# Sequence changes in a nanobody against a diacylglycerol kinase family protein

## Sequences and site

The target was a diacylglycerol kinase family protein from Sphingomonas sp.; the chain used may be only one domain of it. Enzymes of this family typically phosphorylate the lipid diacylglycerol to phosphatidic acid. The binder was a nanobody of 114 residues. Residues are numbered sequentially along each chain as shown, not by an antibody numbering scheme.

Target sequence: MDTLPRSAALVVNTKSRRGQDAFRDACRLLREAGVELISAHPVPKPDQLVKTVCEVVRDGAPMVIIGGGDGSLSSSVDHLVGTDAVFAVLPLGT

Starting binder sequence: DVQLQESGGGLVQAGGSLRLSCAASGSLLSFKDVGWWRQAPGKEREFVARILASIVIILADSVKGRFTISIDSAENTLALQMNRLKPEDTAVYYCFASSRREYWGQGTQVTVSS

Computed backbone of the complex, before any changes:
């Protein structure tokens, strides 16, 4: 059973080359998997990441895919607790 | 037709860890998504974790911070690392893979005693 929303906003920390490559690859792979990207945001300034995430949630994105390292993801997740959006992670650092 | 086979279930004390594996007869990276669902006795099957498009991780709220999902592409296996297990995690855990259709494994029992 597939209960996942069919569309998403993509927000990726692109300060690093890994983030830039991940953004490009995520756009391609998500499209190939049948996910409609209603918006896609490469965010080269990490201090803008949370703001961008909040904006796409406010705009009604049914799923928000956040790409970043552990610290960036933790900061972003804390602001999304209690929202209706499905929260998804594109990990850039392990 | 895709074959999925789970392993790694068992009995564990609360607070303990288990690692589940799912071996697949076809490339896991070729699916729209792959993941884990679970079913406790008398309850409906519920979502646990998935990897969408081989790159995006989604975890159920009840397991965030405790469970980790990954693909070992060399072994073509899907893993679920379960830490800080609680009695409410007791269930049969099912591997699934989705493309044009959904494929399910046979399930592996996880029992967490208090």
């Amino acid at each position: 059973m597939d209960t996942l929303p069919r569309s998403a906003a993509l927000v990726v920390n692109t300060k690093s080359r890994r983030g830039q490559d991940a953004f490009r690859d995520a756009c391609r792979l998500l499209r190939e998997a049948g996910v409609e990207l209603i918006s896609a945001h490469p965010v080269p300034k990490p201090d803008q990441l949370v703001k961008t995430v909040c904006e796409v949630v406010r705009d009604g994105a049914p799923m928000v895919i956040i790409g970043g390292g552990d610290g960036s993801l933790s900061s972003s997740v804390d602001h999304l607790v209690g929202t209706d959006a499905v929260f998804a992670v594109l990990p850039l650092g392990t | 037709d895709v074959q999925l086979q789970e392993s790694g279930g068992g009995l564990v004390q609360a607070g303990g860890s288990l690692r589940l594996s799912c071996a697949a007869s076809g490339s896991l990276l070729s699916f729209k998504d792959v993941g884990w669902w679970r079913q406790a006795p008398g309850k409906e099957r519920e979502f646990v974790a998935r990897i969408l498009a081989s790159i995006v991780i989604i975890l159920a709220d009840s397991v965030k911070g405790r469970f980790t999902i990954s693909i070992d592409s060399a072994e073509n296996t899907l893993a679920l690392q379960m830490n800080r297990l609680k009695p409410e995690d007791t269930a049969v855990y099912y591997c699934f893979a989705s493309s044009r259709r959904e494929y399910w494994g046979q399930g592996t029992q996880v029992t967490v005693s208090s």

The structures described here were computed, and so was every verdict on whether a change strengthened, weakened or preserved binding; nothing was measured.

In the starting model, the binder's CDR2 supplied most of the interface. Binder residues L52, A53 and I55 lay against the target helix around A26, L29 and L30, while V56 and I58 reached the strand residues I65 and A88. The backbone of binder I57 hydrogen-bonded to the backbone of target V89, and its side chain rested on P91. Binder R50 and L52 touched L4 near the target's N-terminus. In CDR1, K32 sat against target A33. At the target's first residue, M1, framework residue W37 made a nonpolar contact and the side chain of E102, in CDR3, hydrogen-bonded to the backbone. The site was therefore largely greasy, with a few polar features at its edges.

Each trial below was built on the reference, meaning the best design so far, which at first was the starting design.

## Trial 1: I57K/E102G

The first trial combined I57K in CDR2 with E102G in CDR3. The variant was predicted to be a much weaker binder than the starting design, which remained the reference. I57 had rested on target P91 and hydrogen-bonded through its backbone to V89, while the side chain of E102 had held the backbone of M1. The variant could not be placed reliably on the target, so its new contacts are unknown. A likely reason is that lysine brought a charge to a greasy spot while glycine removed the side chain that had bonded to M1. The two effects cannot be separated.

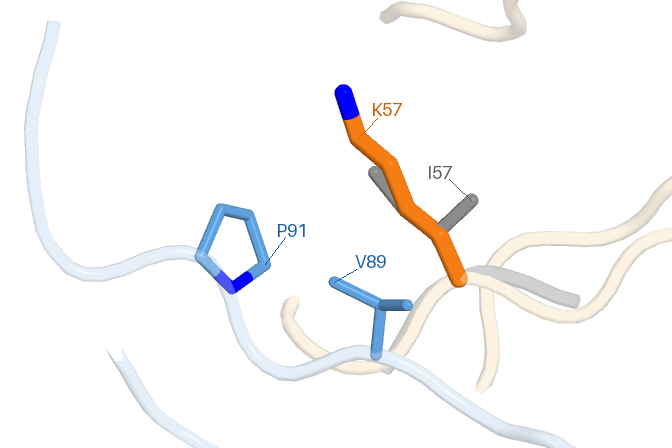
Close-up of I57K, with the old side chain in gray, the new one in orange and target residues V89 and P91 in blue. Only one of the repeated predictions is pictured each time, with dashes for its possible hydrogen bonds; the text goes by what most predictions agree on, which may be fewer bonds.

## Trial 2: K32T/E102S

Here K32T in CDR1 was joined to E102S in CDR3. Predicted affinity rose against the starting design, and both substitutions were carried into a new reference. The contacts do not explain this gain. K32 had lain against target A33, and the shorter T32 only grazed it. S102 made no lasting contact in place of the hydrogen bond from E102 to M1, and A53 lost its contact with L29.

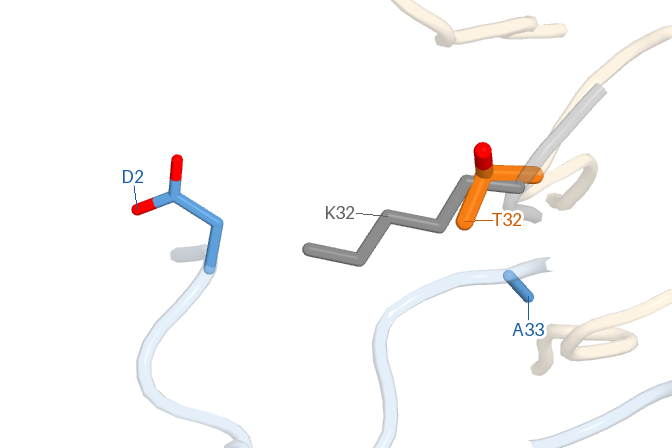
Close-up of K32T, with target residues D2 and A33.

## Trial 3: T32R/R50L

This trial changed T32R in CDR1 and R50L at the start of CDR2. The variant came out far ahead of the reference in the prediction, and both substitutions were kept. R32 regained a firm contact with target A33, and L50 stayed against L4, as R50 had. Around them, binder D33 formed a salt bridge with target R6, F47 met L4 and L52 met L30, while I57 let go of P91. Leucine against leucine is a plausible match of greasy surfaces at position 50, but no variant tested either substitution alone.

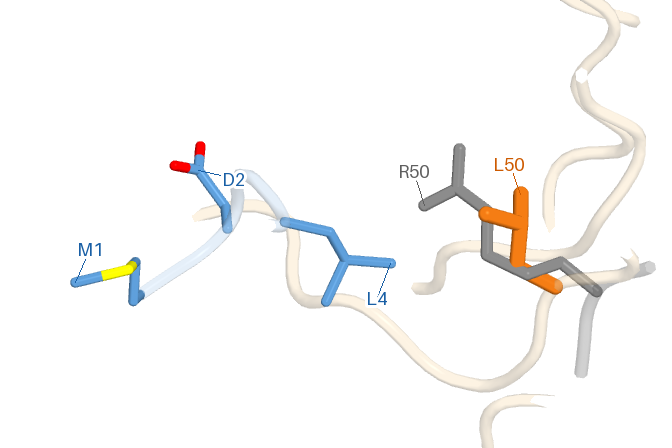
Close-up of R50L, with target residues M1, D2 and L4.

## Trial 4: L52V/I58T

Two CDR2 substitutions, L52V and I58T, were tried together. Binding was predicted to be badly impaired, and the reference stood. L52 had been set against target L30 and V35; V52 touched those residues and R6 only lightly. T58 kept the contact of I58 with A88 and added a side-chain hydrogen bond to the backbone of F87, and V56 picked up L30. Valine is shorter than leucine, so lost greasy contact at position 52 may have outweighed the added hydrogen bond.

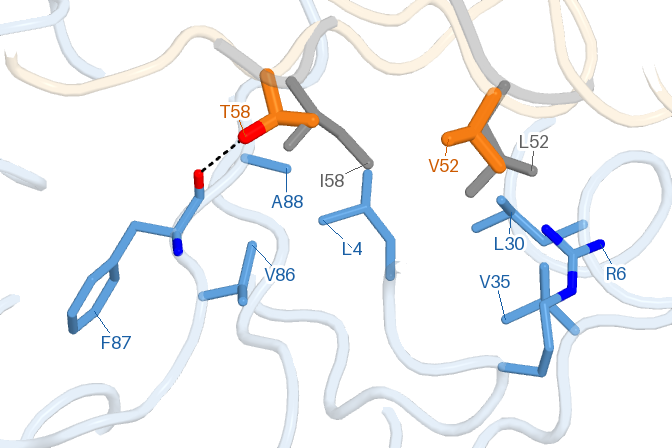
Close-up of L52V and I58T, with target residues L4, R6, L30, V35, V86, F87 and A88.

## Trial 5: D33Y/A53Y

Tyrosine was placed at two positions, D33Y in CDR1 and A53Y in CDR2. The pair was expected to bind far more weakly than the reference, so neither substitution was retained. D33 had formed the salt bridge with target R6, and A53 had sat against L30. The model gave no dependable placement for the variant. Tyrosine lacks the negative charge that paired with R6, and it is far bulkier than alanine; either fact could account for the loss.

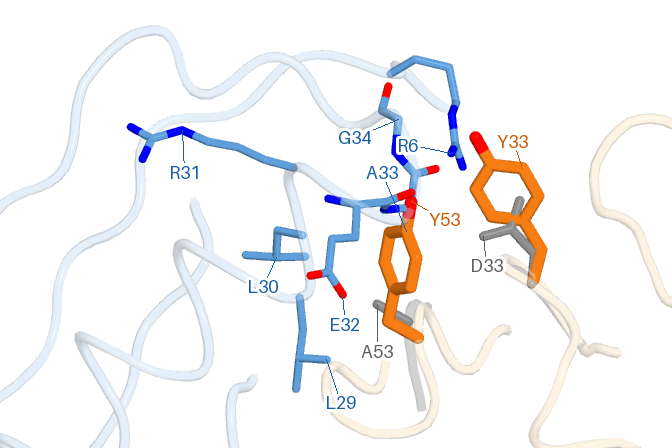
Close-up of D33Y and A53Y, laid onto the earlier design's pose, with target residues R6, L29, L30, R31, E32, A33 and G34.

## Trial 6: L50I/A53M

Both substitutions, L50I and A53M, exchanged one nonpolar CDR2 residue for another. They were predicted to be strongly harmful together, and the reference was unchanged. L50 had touched target L4, and A53 had touched L30. With the variant's position on the target uncertain, no replacement contacts can be described. Isoleucine is close to leucine in size and polarity, so the much longer methionine at position 53 may be the greater disturbance, though this was not tested separately.

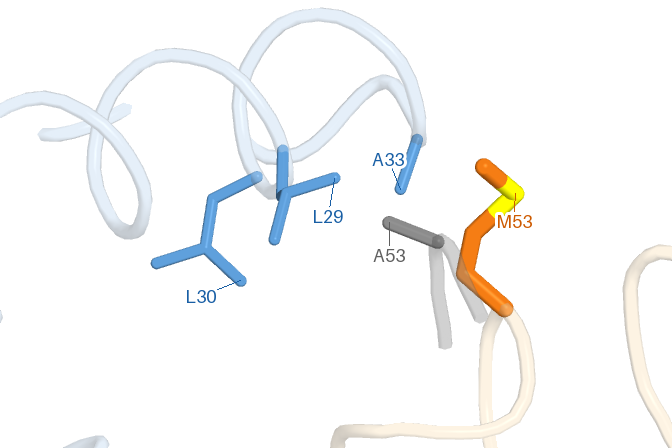
Close-up of A53M, with target residues L29, L30 and A33.

## Trial 7: R32D/I57T

R32D reversed a charge in CDR1, and I57T put a small polar side chain in CDR2. The combination was predicted to be harmless, neither better nor worse than the reference to any clear degree, and neither substitution was carried forward. D32 still lay against target A33, as R32 had. T57 kept the hydrogen bond to V89, and V56 gained a contact with L90. That bond runs from backbone to backbone, which probably explains why it survived the change of side chain.

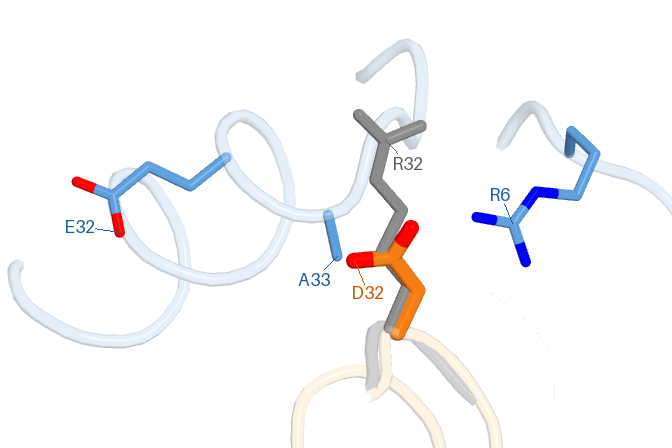
Close-up of R32D, with target residues R6, E32 and A33.

## Trial 8: D33A/A53S

This pair, D33A in CDR1 and A53S in CDR2, made only small changes in bulk. Even so, predicted affinity fell steeply, and the reference held. The reference had D33 bridged to target R6 and A53 against L30, whereas the variant settled into no trustworthy arrangement. Alanine cannot form a salt bridge, which offers one reason. Serine is nearly as small as alanine but polar, and its share of the loss is unknown.

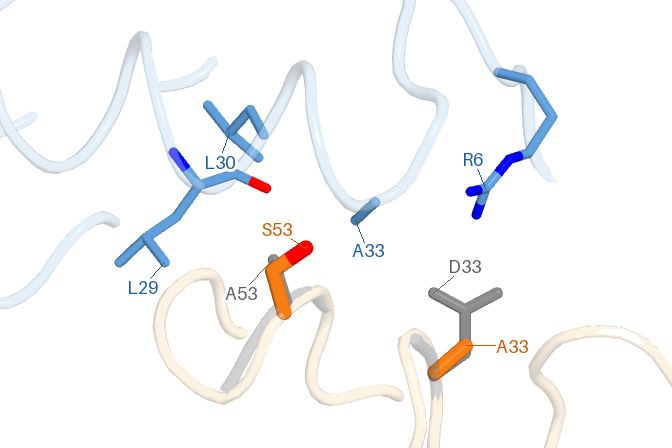
Close-up of D33A and A53S, laid onto the earlier design's pose, with target residues R6, L29, L30 and A33.

## Trial 9: R32D/S102E

R32D was tried again, now with S102E in CDR3. This variant was predicted to be helpful, ranking ahead of the reference, and both substitutions were carried forward. D32 kept the contact with target A33, and A53 now reached L29 as well as L30. E102 made no lasting contact, and neither had S102. The additional contact by A53 is consistent with the gain but too small to explain it with confidence, and the credit cannot be divided between the two substitutions.

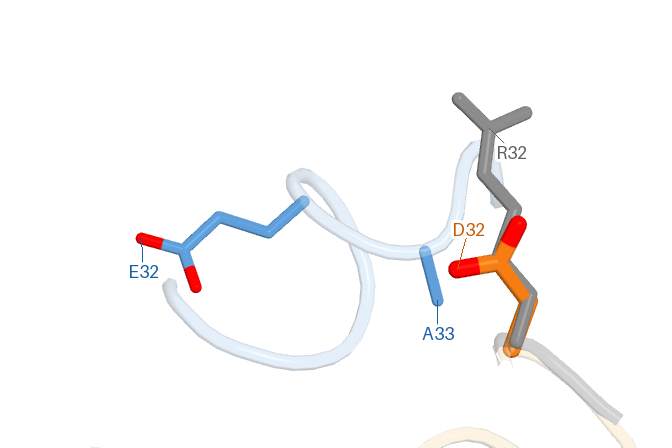
Close-up of R32D, with target residues E32 and A33.

## Trial 10: V56Y/I58W

Large aromatic residues were introduced at two CDR2 positions through V56Y and I58W. The result was predicted to be a far weaker binder, leaving the reference in place. V56 had nestled against target I65 and L90, and I58 against A88. The variant's pose was too uncertain to read. Both new side chains are much larger than the ones they replaced, so crowding against the strands is a reasonable inference.

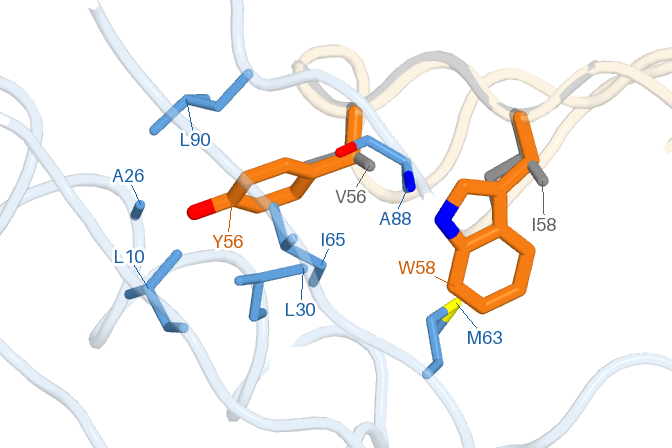
Close-up of V56Y and I58W, laid onto the earlier design's pose, with target residues L10, A26, L30, M63, I65, A88 and L90.

## Trial 11: D32M/A53Y

D32M exchanged an acid for a long nonpolar side chain in CDR1, and A53Y returned with this new partner. Binding was again predicted to suffer greatly, and the reference did not change. D32 had contacted target A33, while A53 had lain on both L29 and L30. Where the variant would sit was not resolved with any certainty. The bulk of tyrosine beside the helix may be at fault, as it may have been in trial 5, but the loss of the charge at position 32 is not ruled out.

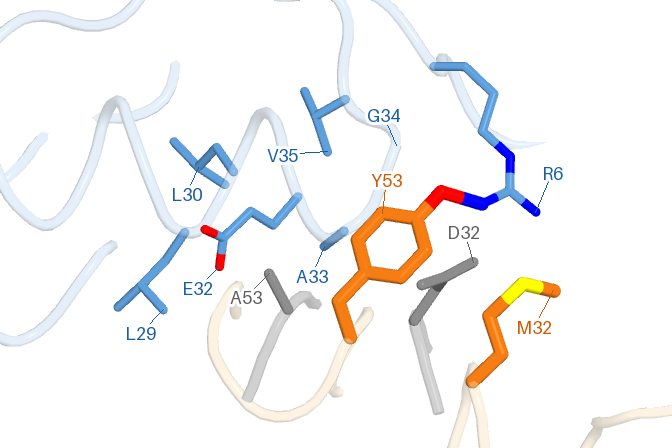
Close-up of D32M and A53Y, with target residues R6, L29, L30, E32, A33, G34 and V35.

## Trial 12: D33I/I57W

The substitutions were D33I in CDR1 and I57W in CDR2. The variant fell far behind the reference in the prediction and was not adopted. D33 had supplied the salt bridge to target R6, and the backbone of I57 the hydrogen bond to V89. Neither could be confirmed in the variant, whose placement was unreliable. Isoleucine has no charge to offer R6, which fits the earlier losses at position 33, although the large tryptophan may also have contributed.

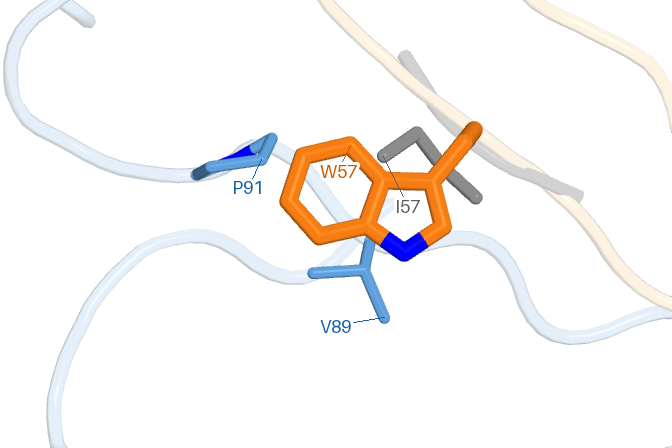
Close-up of I57W, laid onto the earlier design's pose, with target residues V89 and P91.

## Trial 13: L52Q/V56M

L52Q and V56M altered two of the nonpolar side chains in CDR2. Together they were expected to make a much weaker binder, and the reference was retained. L52 had rested on target L30 and V35, and V56 on I65 and L90. No contacts can be assigned to the variant with confidence. Glutamine is polar and poorly suited to the greasy patch formed by L30 and V35, a probable contributor to the loss; the effect of methionine remains open.

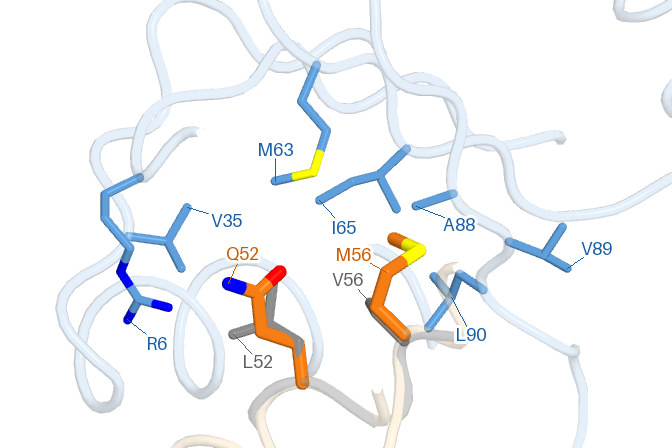
Close-up of L52Q and V56M, laid onto the earlier design's pose, with target residues R6, V35, M63, I65, A88, V89 and L90.

## Trial 14: A53V/I55T

A53V added modest bulk in CDR2, and I55T made a neighboring position smaller and more polar. The pair was predicted to be severely harmful, so the reference stayed as it was. A53 had lain against target L29 and L30, and I55 had been surrounded by A26, L29 and L90. The variant had no well-defined position on the target. Threonine offers less nonpolar surface than isoleucine to those three residues, which may explain part of the fall.

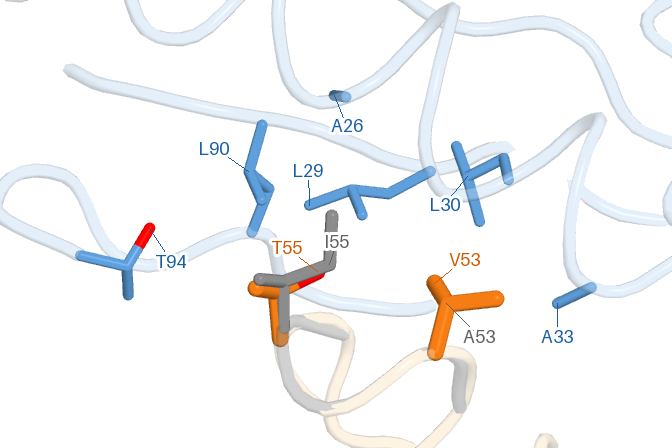
Close-up of A53V and I55T, laid onto the earlier design's pose, with target residues A26, L29, L30, A33, L90 and T94.

## Trial 15: D32N/L52F

In this trial D32N removed a charge from CDR1 while L52F put an aromatic ring in CDR2. Predicted affinity dropped heavily, and neither substitution was kept. N32 lost the contact with target A33. F52 kept V35 and reached R6 and M63 but gave up L30, and A53 lost both L29 and L30. I55 gained L30 and V56 gained A88. The larger ring may have disturbed the fit of CDR2 against the helix, so that new contacts did not make up for those lost.

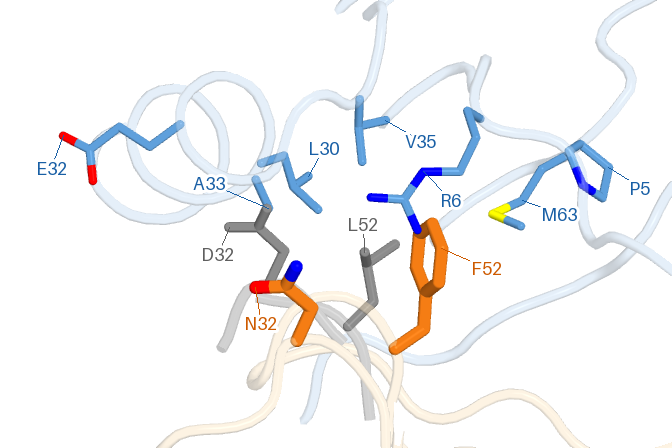
Close-up of D32N and L52F, with target residues P5, R6, L30, E32, A33, V35 and M63.

## Trial 16: I57L/I58F

Two adjacent CDR2 residues were exchanged for other nonpolar ones, I57L and I58F. The variant was predicted to bind much less well than the reference, which was kept. L57 preserved the backbone hydrogen bond to target V89 and added a contact with P91. F58 moved from A88 to L4 and V86, and F47 lost its hold on L4. The larger phenylalanine may have upset the local fit, but the contacts alone do not account for so large a fall.

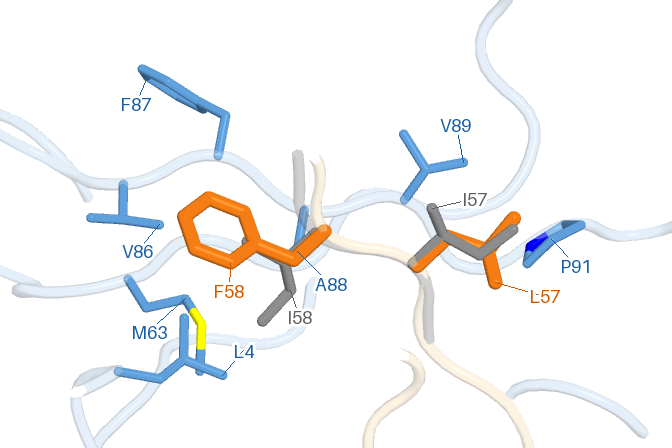
Close-up of I57L and I58F, with target residues L4, M63, V86, F87, A88, V89 and P91.

## Trial 17: D32F/D33W

Both CDR1 acids were replaced with aromatic residues, as D32F and D33W. This was predicted to impair binding severely, and the reference remained. D32 had sat against target A33, and D33 had bridged to R6. The variant's binding arrangement could not be established. Tryptophan cannot replace the negative charge facing R6, which is the simplest reading, though phenylalanine at position 32 may have added to the damage.

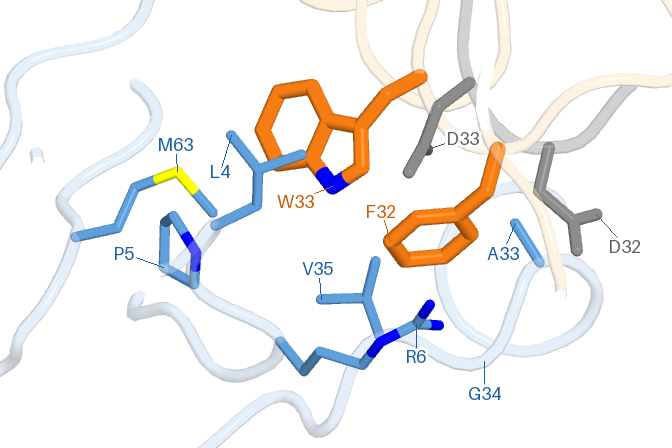
Close-up of D32F and D33W, with target residues L4, P5, R6, A33, G34, V35 and M63.

## Trial 18: I55F/I58W

I55F and I58W enlarged two nonpolar CDR2 side chains. The variant was expected to be a far weaker binder than the reference, and neither substitution was carried forward. I55 had contacted target A26, L29 and L90, and I58 had contacted A88. The modelled placement was not secure enough to show what replaced them. Since both positions stayed nonpolar, excess size is a more likely cause than a loss of greasy character.

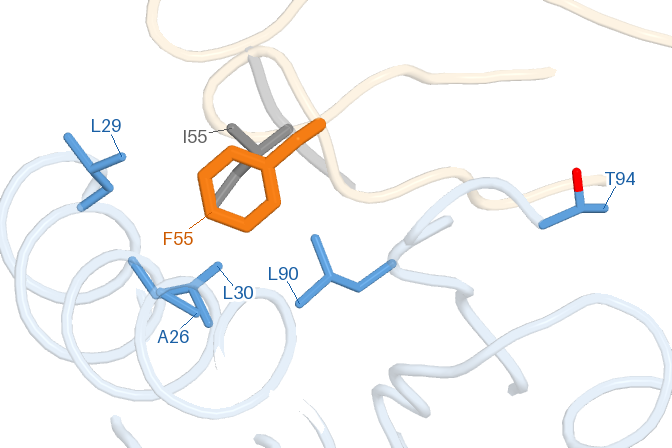
Close-up of I55F, with target residues A26, L29, L30, L90 and T94.

## Trial 19: D32Y/A53G

The last trial joined D32Y in CDR1 to A53G in CDR2. It came out far behind in the prediction, and the reference was unchanged. Y32 still lay against target A33. G53 only brushed L29 and A33, where A53 had rested on L29 and L30, and V56 gained a contact with L30. Glycine has no side chain to set against the helix, which probably contributed, although the loss of the acid at position 32 was tested at the same time.

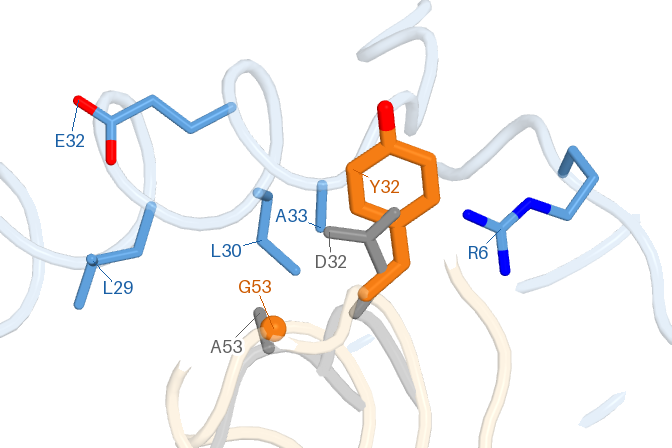
Close-up of D32Y and A53G, with target residues R6, L29, L30, E32 and A33.

## Final design

The best design overall was the one from trial 9, predicted to be a far stronger binder than the starting design. It differed from the start only by K32D and R50L, because position 102 had returned to glutamate. Its interface was modelled with confidence.

Final binder sequence: DVQLQESGGGLVQAGGSLRLSCAASGSLLSFDDVGWWRQAPGKEREFVALILASIVIILADSVKGRFTISIDSAENTLALQMNRLKPEDTAVYYCFASSRREYWGQGTQVTVSS

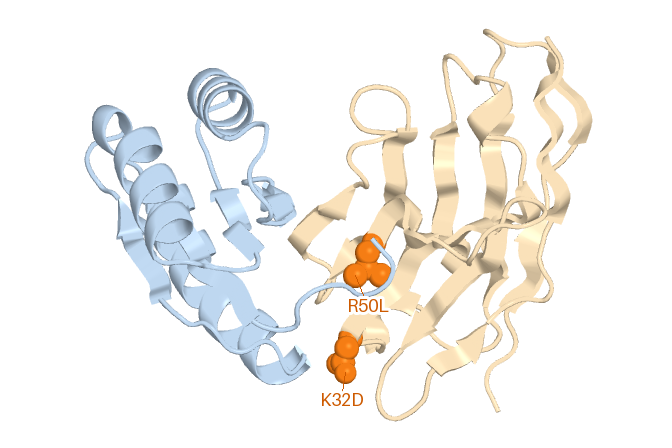
The whole final complex, with the target in pale blue, the binder in pale orange and the side chains that differ from the start as orange spheres.

## What this target wants from a binder

The predictions favor a compact, nonpolar CDR2 laid between the target's helix and strands, with an acid beside it in CDR1. Almost every substitution was tested in a pair, so these lessons describe patterns rather than isolated effects.

Position 33 calls for aspartate, whose salt bridge with target R6 was present in every reference from trial 3 onward. Tyrosine, alanine, isoleucine and tryptophan all accompanied large predicted losses there.

Position 53 favors alanine, small enough to lie against L29 and L30. Glycine, serine, valine, methionine and tyrosine all appeared in much weaker variants, so both trimming and enlarging this residue look risky.

Positions 52, 55, 56 and 58 favor the nonpolar side chains already present: leucine against L30 and V35, isoleucine against A26, L29 and L90, valine against I65 and L90, and isoleucine against A88. Polar replacements and large aromatic ones both coincided with heavy losses, as did the milder changes L52V and V56M. Greasy character alone therefore does not seem to be enough; size and shape appear to matter too.

Position 50 favors leucine against L4. It arrived with a large predicted gain, though alongside T32R, and the one later change, to isoleucine, was tested only with A53M. Framework residue F47 also touched L4 in the final model and was never varied.

At position 57, the backbone hydrogen bond to V89 is the feature to protect. Threonine was tolerated in a trial with no clear net change, while lysine, tryptophan and leucine appeared in much weaker variants.

Position 32 is less settled. Aspartate is in the best design, and arginine served well before it, while asparagine, methionine, phenylalanine and tyrosine all came with losses. Contact with A33 is not a sufficient guide, since Y32 kept it in a much weaker variant. Position 102 is also unresolved: both serine and glutamate took part in predicted gains, and E102 made no lasting contact in the final model.

The predictions therefore favor keeping D33, A53 and the nonpolar CDR2 side chains, and avoiding bulky aromatics or added polarity within CDR2. Testing single substitutions at positions 32, 50 and 102 would show which of them matter most.